Engineer: A histidine sits on a strand of our target, a bacterial PilZ domain-containing protein, facing a nanobody's CDR3 loop. Both chains are numbered sequentially.

Target: MTKSRVLKRHHLIYYLEVFDLETNGLLGHLVDITTRGIKLVSKERLPLNKTFILKLMLPEGYFQEKEIHFEGKSLWSSNDINPDFFDTGFEVTSLSLEERKILRKLIEQIGFND

Starting nanobody: EVQLVESGGGLVRAGGSLRLSCAASLRTSDSNIKTMGWFRQDPGKEREFVAAIFIKVGSTSYPDSVKGRFTISKDNARNAVYLQMNNLKPEDTAVYYCAVSNSYMLSASYFDYWGQGTQVTVSS

In silico complex, binder last:
């Protein structure tokens, strides 16, 4: 369980950066994603109960789009297993049809991550 | 259905300012609008993203080429969007379009409704 979580997180961090679209500041790296929510890991604790427009960078070669933008509200934060990092959970709502299609494709890619 | 009408374009010297307005005619069934924005286009080129305001959140986005010089704002009472353009440069010369989208994507292809455009010309 712990070993599996570390490998999954390492793969997601390496490939998928998440930015605040307004500031273009890095918020963290994707750890988990569904069409209802995402989890990020970051060196800094993120503000809670804040609605962001998230910019998620997509893997090269799999998507016509280089990035996807969608609304996410930060709901909770905790220390990561690695004490130098923080985990933050976001609620994802209000996806457009096109955003949902891109996200589903991405989730399928991540779901077979080995 | 959405109708968009831009105004405020014109001729201005480099270093000057202009304020563009976009009046939106929205029907109540068009509650899915998430983003209002401005694009610009030189003849023979693709439309270039200039500014966006995200209706629900109230935050904004700009490319580096205009950040710090252009400001998008919204008047909820008038259902209007404005683009304040300061310190204008000759390279800002273009037709400026108001547009709206039901997504947070900022490529022109994600914008569903467009105005007719207003010419901005910046002379040296």
């Amino acid at each position: 369980m712990t070993k599996s979580r570390v490998l999954k997180r390492h793969h997601l961090i390496y490939y998928l950066e998440v930015f605040d679209l307004e500031t273009n500041g890095l918020l963290g790296h994707l750890v988990d994603i569904t069409t209802r929510g995402i989890k990020l890991v970051s060196k800094e604790r993120l503000p809670l109960n804040k609605t962001f427009i998230l910019k998620l960078m997509l893997p090269e070669g799999y998507f016509q789009e280089k990035e996807i933008h969608f609304e996410g509200k930060s709901l909770w934060s905790s220390n990561d297993i690695n004490p130098d990092f923080f985990d933050t959970g976001f609620e994802v709502t209000s996806l457009s049809l096109e955003e949902r299609k891109i996200l589903r494709k991405l989730i399928e890619q991540i779901g077979f991550n080995d | 259905e959405v109708q968009l009408v831009e105004s405020g374009g014109g001729l201005v010297r480099a270093g000057g300012s202009l304020r563009l307005s976009c009046a939106a005619s929205l029907r109540t069934s068009d509650s899915n609008i998430k983003t209002m924005g401005w694009f610009r286009q030189d003849p023979g080129k693709e439309r270039e993203f200039v500014a966006a305001i995200f209706i629900k959140v109230g935050s904004t986005s700009y490319p580096d080429s205009v950040k710090g010089r252009f400001t998008i704002s919204k008047d909820n009472a008038r259902n209007a969007v404005y683009l304040q353009m300061n310190n204008l440069k000759p390279e800002d010369t273009a037709v400026y379009y108001c547009a709206v989208s039901n997504s947070y994507m900022l490529s022109a292809s994600y914008f569903d409704y467009w105005g007719q455009g207003t010419q901005v010309t910046v002379s040296s």

Analyst: That is the target's His69. Every structure and outcome here is computed, with none measured in an assay.

Engineer: The first trial swaps binder Leu106, which rests against target Leu21 and His69. What does Leu106Arg do?

Analyst: It is predicted to diminish binding sharply. Arginine only grazes those residues, probably because a charged tip suits this largely nonpolar spot poorly.

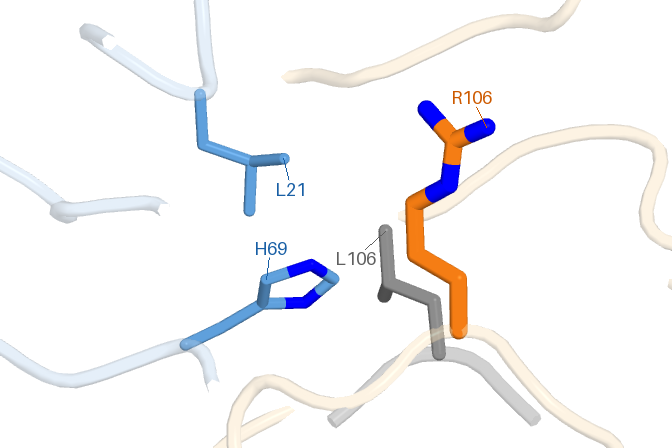
Leu106Arg beside target Leu21 and His69, with the old side chain gray, the new one orange and target residues blue. These views use one predicted model apiece and draw its polar contacts as dashes; the text counts only contacts that most of the models share.

Engineer: In CDR2, Phe54 lies against target Leu21 and Ile53, while Lys56 forms a salt bridge with target Glu71. What about Phe54Leu+Lys56Arg?

Analyst: The pair scores far below the start. Arg56 keeps the bridge and adds a hydrogen bond to target Ser94, but Leu54 loses Leu21. That lost packing may be the cost, though the swaps are not separated here.

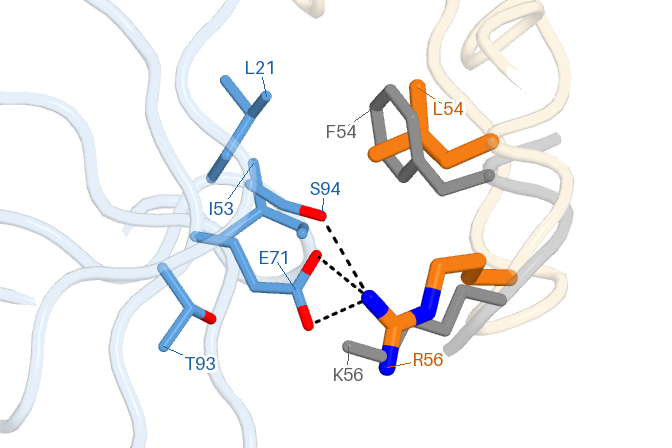
Phe54Leu+Lys56Arg with target Leu21, Ile53, Glu71 and Ser94.

Engineer: Val57 touches target Ile53, and Leu106 meets Leu21 and His69. How does Val57Ala+Leu106Tyr fare?

Analyst: It is a poorer predicted binder. Tyrosine retains both partners, while alanine seems too short to reach Ile53. Either swap could be responsible.

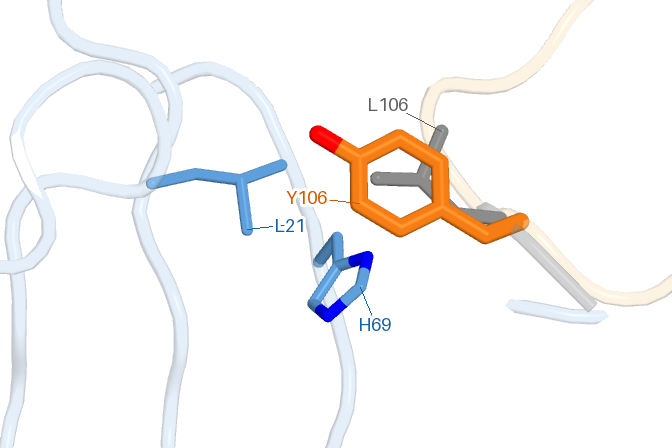
Leu106Tyr with target Leu21 and His69.

Engineer: Tyr104 covers target Ile53, His69, Phe70 and Glu71, and hydrogen-bonds to Glu71. Tyr110 bonds to target Glu65 and leans on Glu98. And Tyr104Ser+Tyr110Glu?

Analyst: That is predicted to be neutral, so the starting design stays. Glu110 has no lasting contact, but Ser104 still touches His69 and keeps the backbone hydrogen bonds to target His69 and Glu99. Those may matter more than the ring, or the swaps may offset each other.

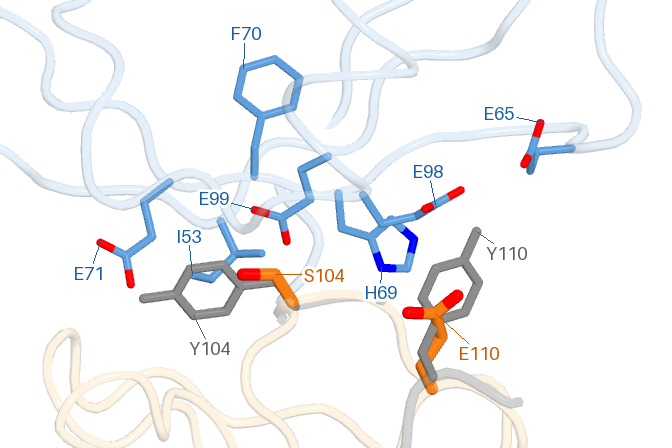
Tyr104Ser+Tyr110Glu with target Glu65, His69, Glu71, Glu98 and Glu99.

Engineer: Lys34 in CDR1 bonds to the backbone of target Ser94 and pairs with Glu99, while Lys56 pairs with Glu71. What comes of Lys34Arg+Lys56Arg?

Analyst: It is predicted to boost binding and becomes the best design so far. Arg34 hydrogen-bonds to Ser94 without the Glu99 bridge, and Arg56 keeps Glu71. Both preserve positive charge near acidic residues, but the contacts don't explain the gain.

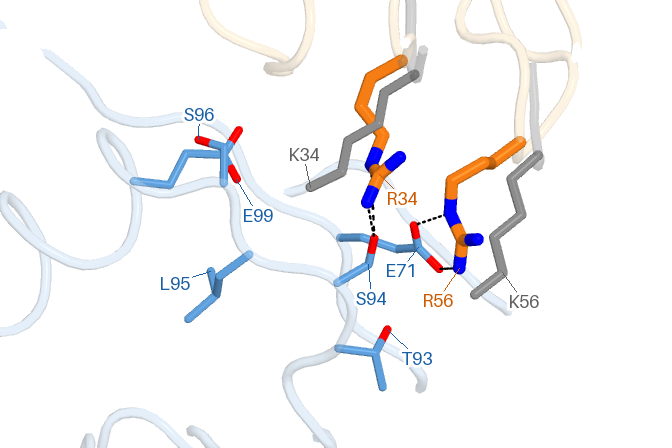
Lys34Arg+Lys56Arg with target Glu71, Ser94 and Glu99.

Engineer: Thr60 just brushes target Glu22, as Ser61 does Leu21. What happens with Thr60His+Ser61Arg?

Analyst: The calculation disfavors it. His60 remains peripheral. Arg61 lies against Leu21 and bonds to its backbone, but comes near target Lys55, where repulsion may outweigh those additions.

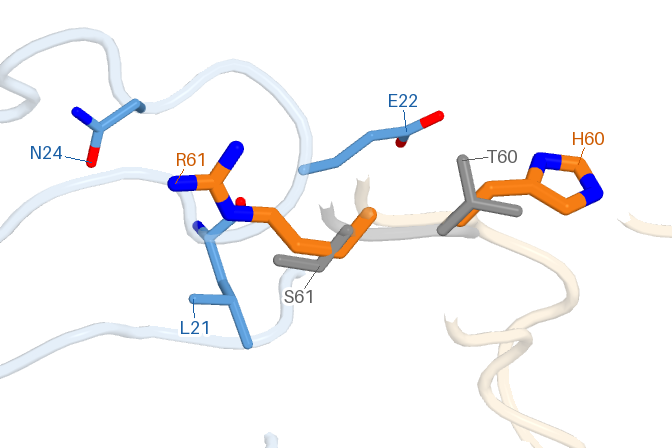
Thr60His+Ser61Arg with target Leu21, Glu22 and Asn24.

Engineer: In CDR3, Asn102 skims target Ser96, and Ser109 has no stable partner. How about Asn102Pro+Ser109Lys?

Analyst: This is a better predicted binder, and both swaps carry forward. Lys109 forms a salt bridge with target Glu65, while Pro102 still only skims Ser96. The charge pair may help, as may a loop stiffened by proline, but neither is tested alone.

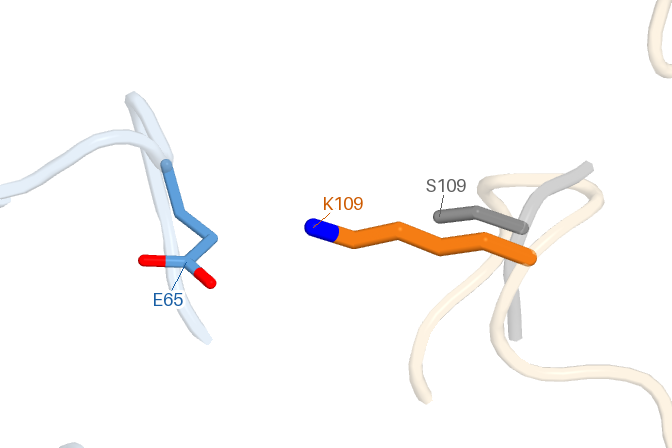
Ser109Lys with target Glu65.

Engineer: Phe54 still covers target Leu21 and Ile53, and Leu106 now rests on His69 alone. What does Phe54Arg+Leu106Ile give?

Analyst: It scores far below the best design so far. The binder cannot be placed reliably, leaving no contacts to interpret. Putting a charge against that nonpolar pair is one possible cause.

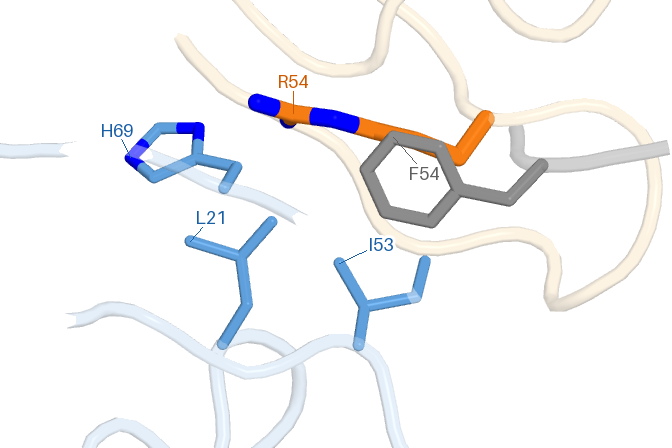
Phe54Arg with target Leu21, Ile53 and His69.

Engineer: And Leu106Tyr by itself, where leucine meets target His69?

Analyst: It is predicted to be strongly deleterious. Tyrosine still touches His69, but binder Val57 loses target Ile53. The bulkier ring may shift how the neighboring loop sits.

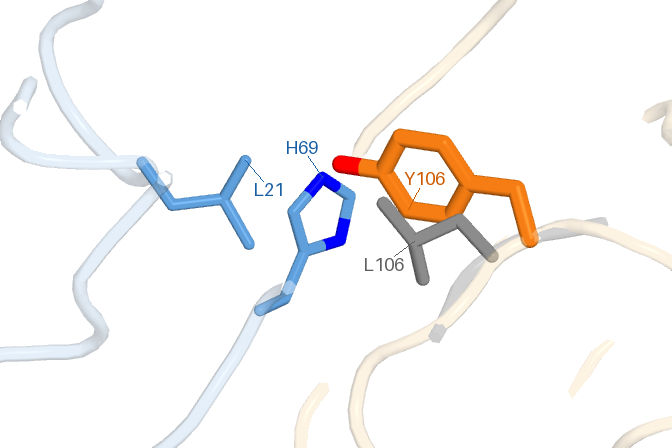
Leu106Tyr with target Leu21 and His69.

Engineer: Ser103 touches target Glu99, and Tyr104 spans Ile53 and His69 through Glu71. What of Ser103Trp+Tyr104His?

Analyst: The pair is predicted to diminish binding. Trp103 reaches target Ile68, Glu98, Glu99 and Ile102, and His104 keeps the packing and backbone bonds. However, binder Tyr110 loses Glu65 and Glu98, so the added bulk may displace useful contacts.

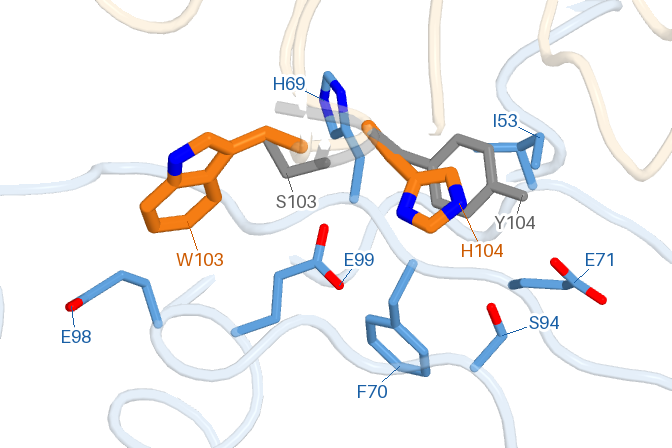
Ser103Trp+Tyr104His with target Ile53, His69, Glu98 and Glu99.

Engineer: Then Tyr104Val, replacing the ring that lies along that strand and bonds to target Glu71?

Analyst: It is favored by the calculation and becomes the best design so far. Valine gives up Glu71 but keeps Ile53, His69, Phe70 and the backbone bonds. Binder Val57 gains target Thr51, Thr60 gains a backbone bond with Glu22, and Ser103 bonds to Ser96. A compact side chain suited to strand geometry may let both loops settle better.

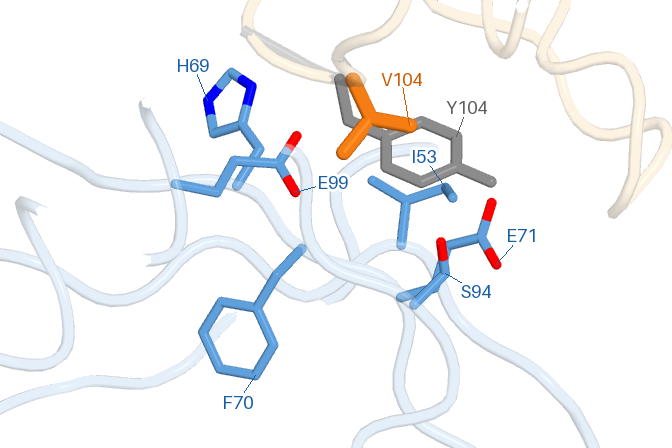
Tyr104Val with target Ile53, His69, Phe70 and Glu99.

Engineer: Ala108 makes no regular contact with the target. Does Ala108Pro change anything?

Analyst: It scores about level and is not kept. Proline also stays clear of the target, which probably explains the indifference.

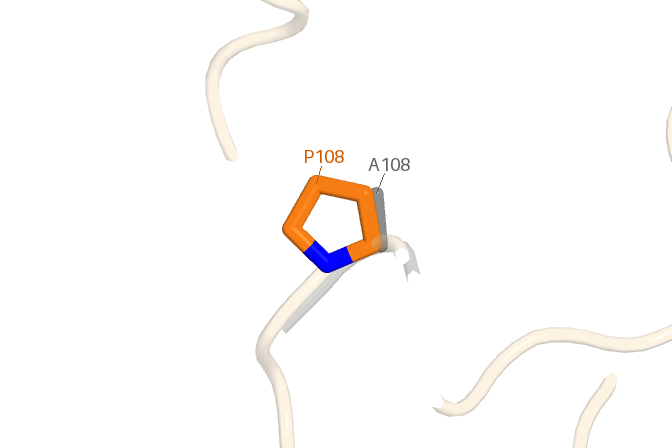
Ala108Pro, with no target residue near enough to draw.

Engineer: Ser59 sits against target Glu22, and Tyr110 engages Glu65 and Glu98. What about Ser59Trp+Tyr110Ala?

Analyst: That is a much poorer predicted binder, with no dependable binding orientation. Crowding at position 59 or lost contacts at 110 could contribute, but the predictions cannot say which.

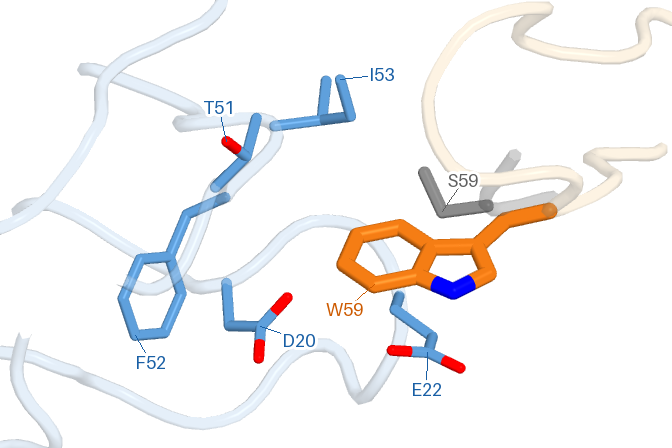
Ser59Trp with target Glu22, Thr51 and Ile53.

Engineer: Phe54 meets target Leu21 and Ile53, and Val104 meets Ile53, His69 and Phe70. How does Phe54Tyr+Val104Tyr do?

Analyst: It is strongly disfavored by the calculation. Tyr54 keeps both partners and Tyr104 regains Glu71, but the bonds from binder Thr60 and Ser103 to target Glu22 and Ser96 vanish. Undoing the valine swap probably explains part of this, and the hydroxyl at 54 may add a cost.

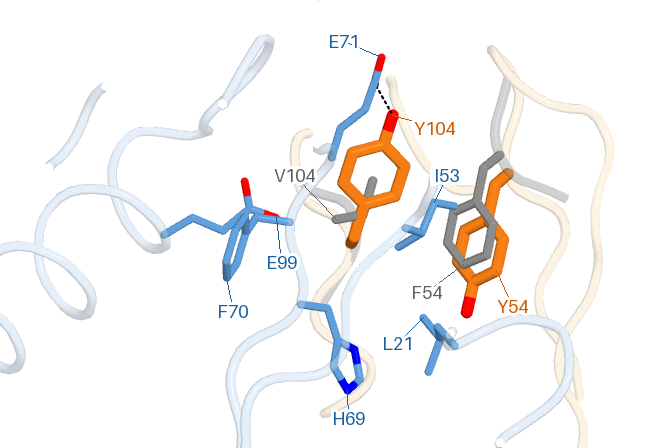
Phe54Tyr+Val104Tyr with target Leu21, Ile53, His69 and Glu71.

Engineer: With Phe54 on target Leu21 and Ile53, and Ser59 on Glu22, what does Phe54Ser+Ser59Thr do?

Analyst: It scores below the best design so far. Ser54 loses Leu21 and scarcely reaches Ile53. Thr59 touches both Glu22 and Ile53, perhaps making up some of the missing packing.

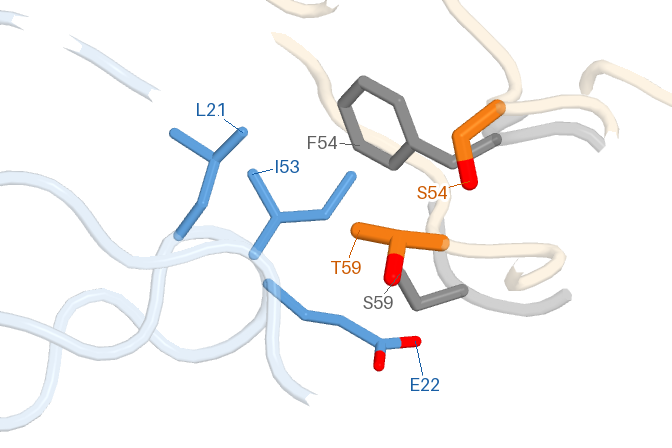
Phe54Ser+Ser59Thr with target Leu21, Glu22 and Ile53.

Engineer: Arg34 hydrogen-bonds to target Ser94, and Leu106 rests on His69. And Arg34Tyr+Leu106Met?

Analyst: Predicted binding is greatly diminished. The modelled complex is too uncertain to show whether the lost charge or the more flexible methionine is responsible.

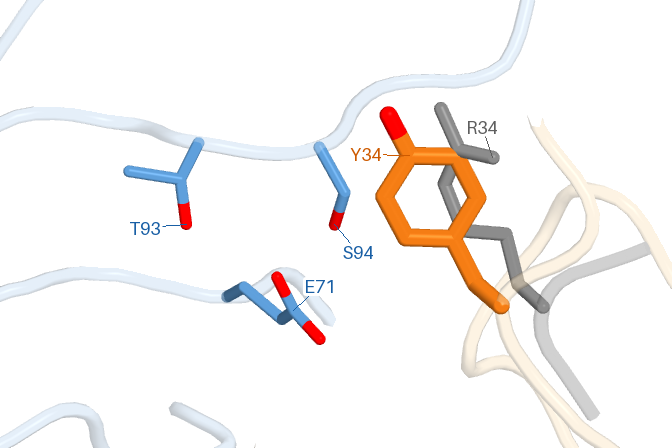
Arg34Tyr with target Glu71, Thr93 and Ser94.

Engineer: Ser61 lightly touches target Leu21, while Tyr110 holds Glu65 and Glu98. How does Ser61Thr+Tyr110Asn fare?

Analyst: It is predicted to be deleterious. Thr61 gains packing and a bond to the Leu21 backbone, but Asn110 loses Glu65 and hardly meets Glu98. Binder Thr60 also loses its bond to Glu22. These losses may outweigh the gain, though the earlier neutral pair also removed Tyr110.

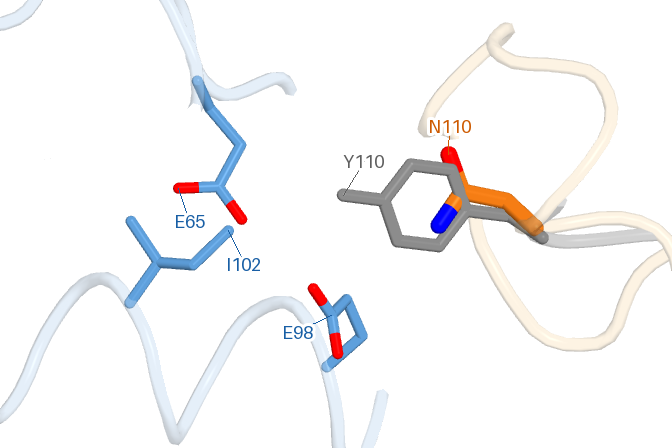
Tyr110Asn with target Glu65, Glu98 and Ile102.

Engineer: What does Phe54Glu do, in place of the ring on target Leu21 and Ile53?

Analyst: The calculation heavily disfavors it. Glutamate only brushes Ile53, and binder Val57, Ser59 and Thr60 lose contacts with target Glu71 or Glu22. An acid probably suits neither the nonpolar patch nor its acidic surroundings.

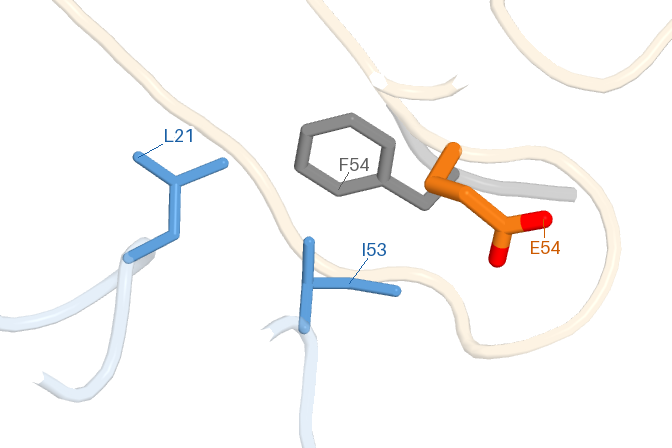
Phe54Glu with target Leu21 and Ile53.

Engineer: And Phe54Leu alone, at that same pair of target residues?

Analyst: It is a far poorer predicted binder. Leucine keeps Ile53 but misses Leu21, and binder Thr60 loses Glu22, although Leu106 picks up Leu21. Being nonpolar seems insufficient here without the ring's breadth.

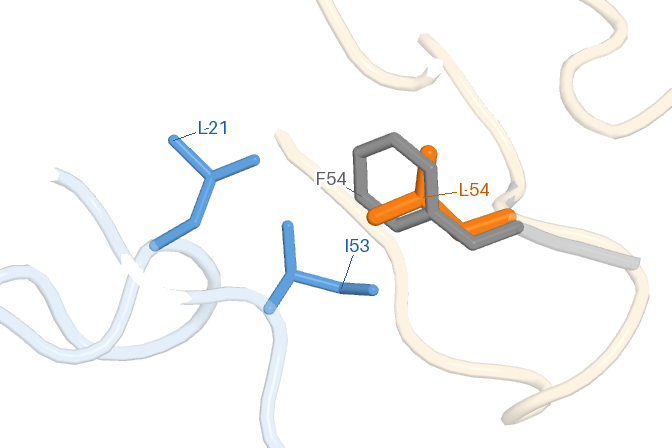
Phe54Leu with target Leu21 and Ile53.

Engineer: Which design is best overall?

Analyst: The one carrying Lys34Arg+Lys56Arg+Asn102Pro+Tyr104Val+Ser109Lys. It scores far above the start, with a confidently predicted interface.

Final nanobody: EVQLVESGGGLVRAGGSLRLSCAASLRTSDSNIRTMGWFRQDPGKEREFVAAIFIRVGSTSYPDSVKGRFTISKDNARNAVYLQMNNLKPEDTAVYYCAVSPSVMLSAKYFDYWGQGTQVTVSS

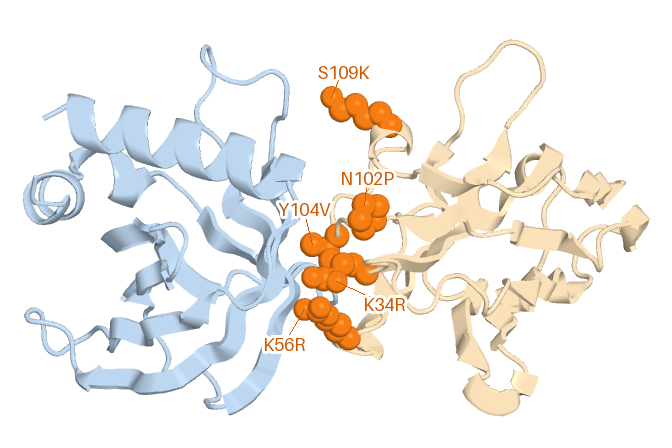
The final complex, with the target pale blue, the binder pale orange and side chains that differ from the start as orange spheres.

Engineer: So what does this target want from a binder?

Analyst: The predictions favor a closely fitted nonpolar center. Binder Phe54 spans target Leu21 and Ile53, with Val57 alongside, while Met105 and Leu106 lie against His69. Position 104 does best with compact valine, its backbone bonded to target His69 and Glu99.

Around that center, they favor Arg34 and Arg56, both bonded to target Ser94 in the final model, and Lys109 with Tyr110 at target Glu65. The arginines arrived together, as did Lys109 and Pro102, so their individual worth is uncertain.

The predictions argue against shrinking or charging position 54, and against arginine or tyrosine at 106. Less certainly, they discourage tryptophan at 59 or 103 and a positive charge near target Lys55.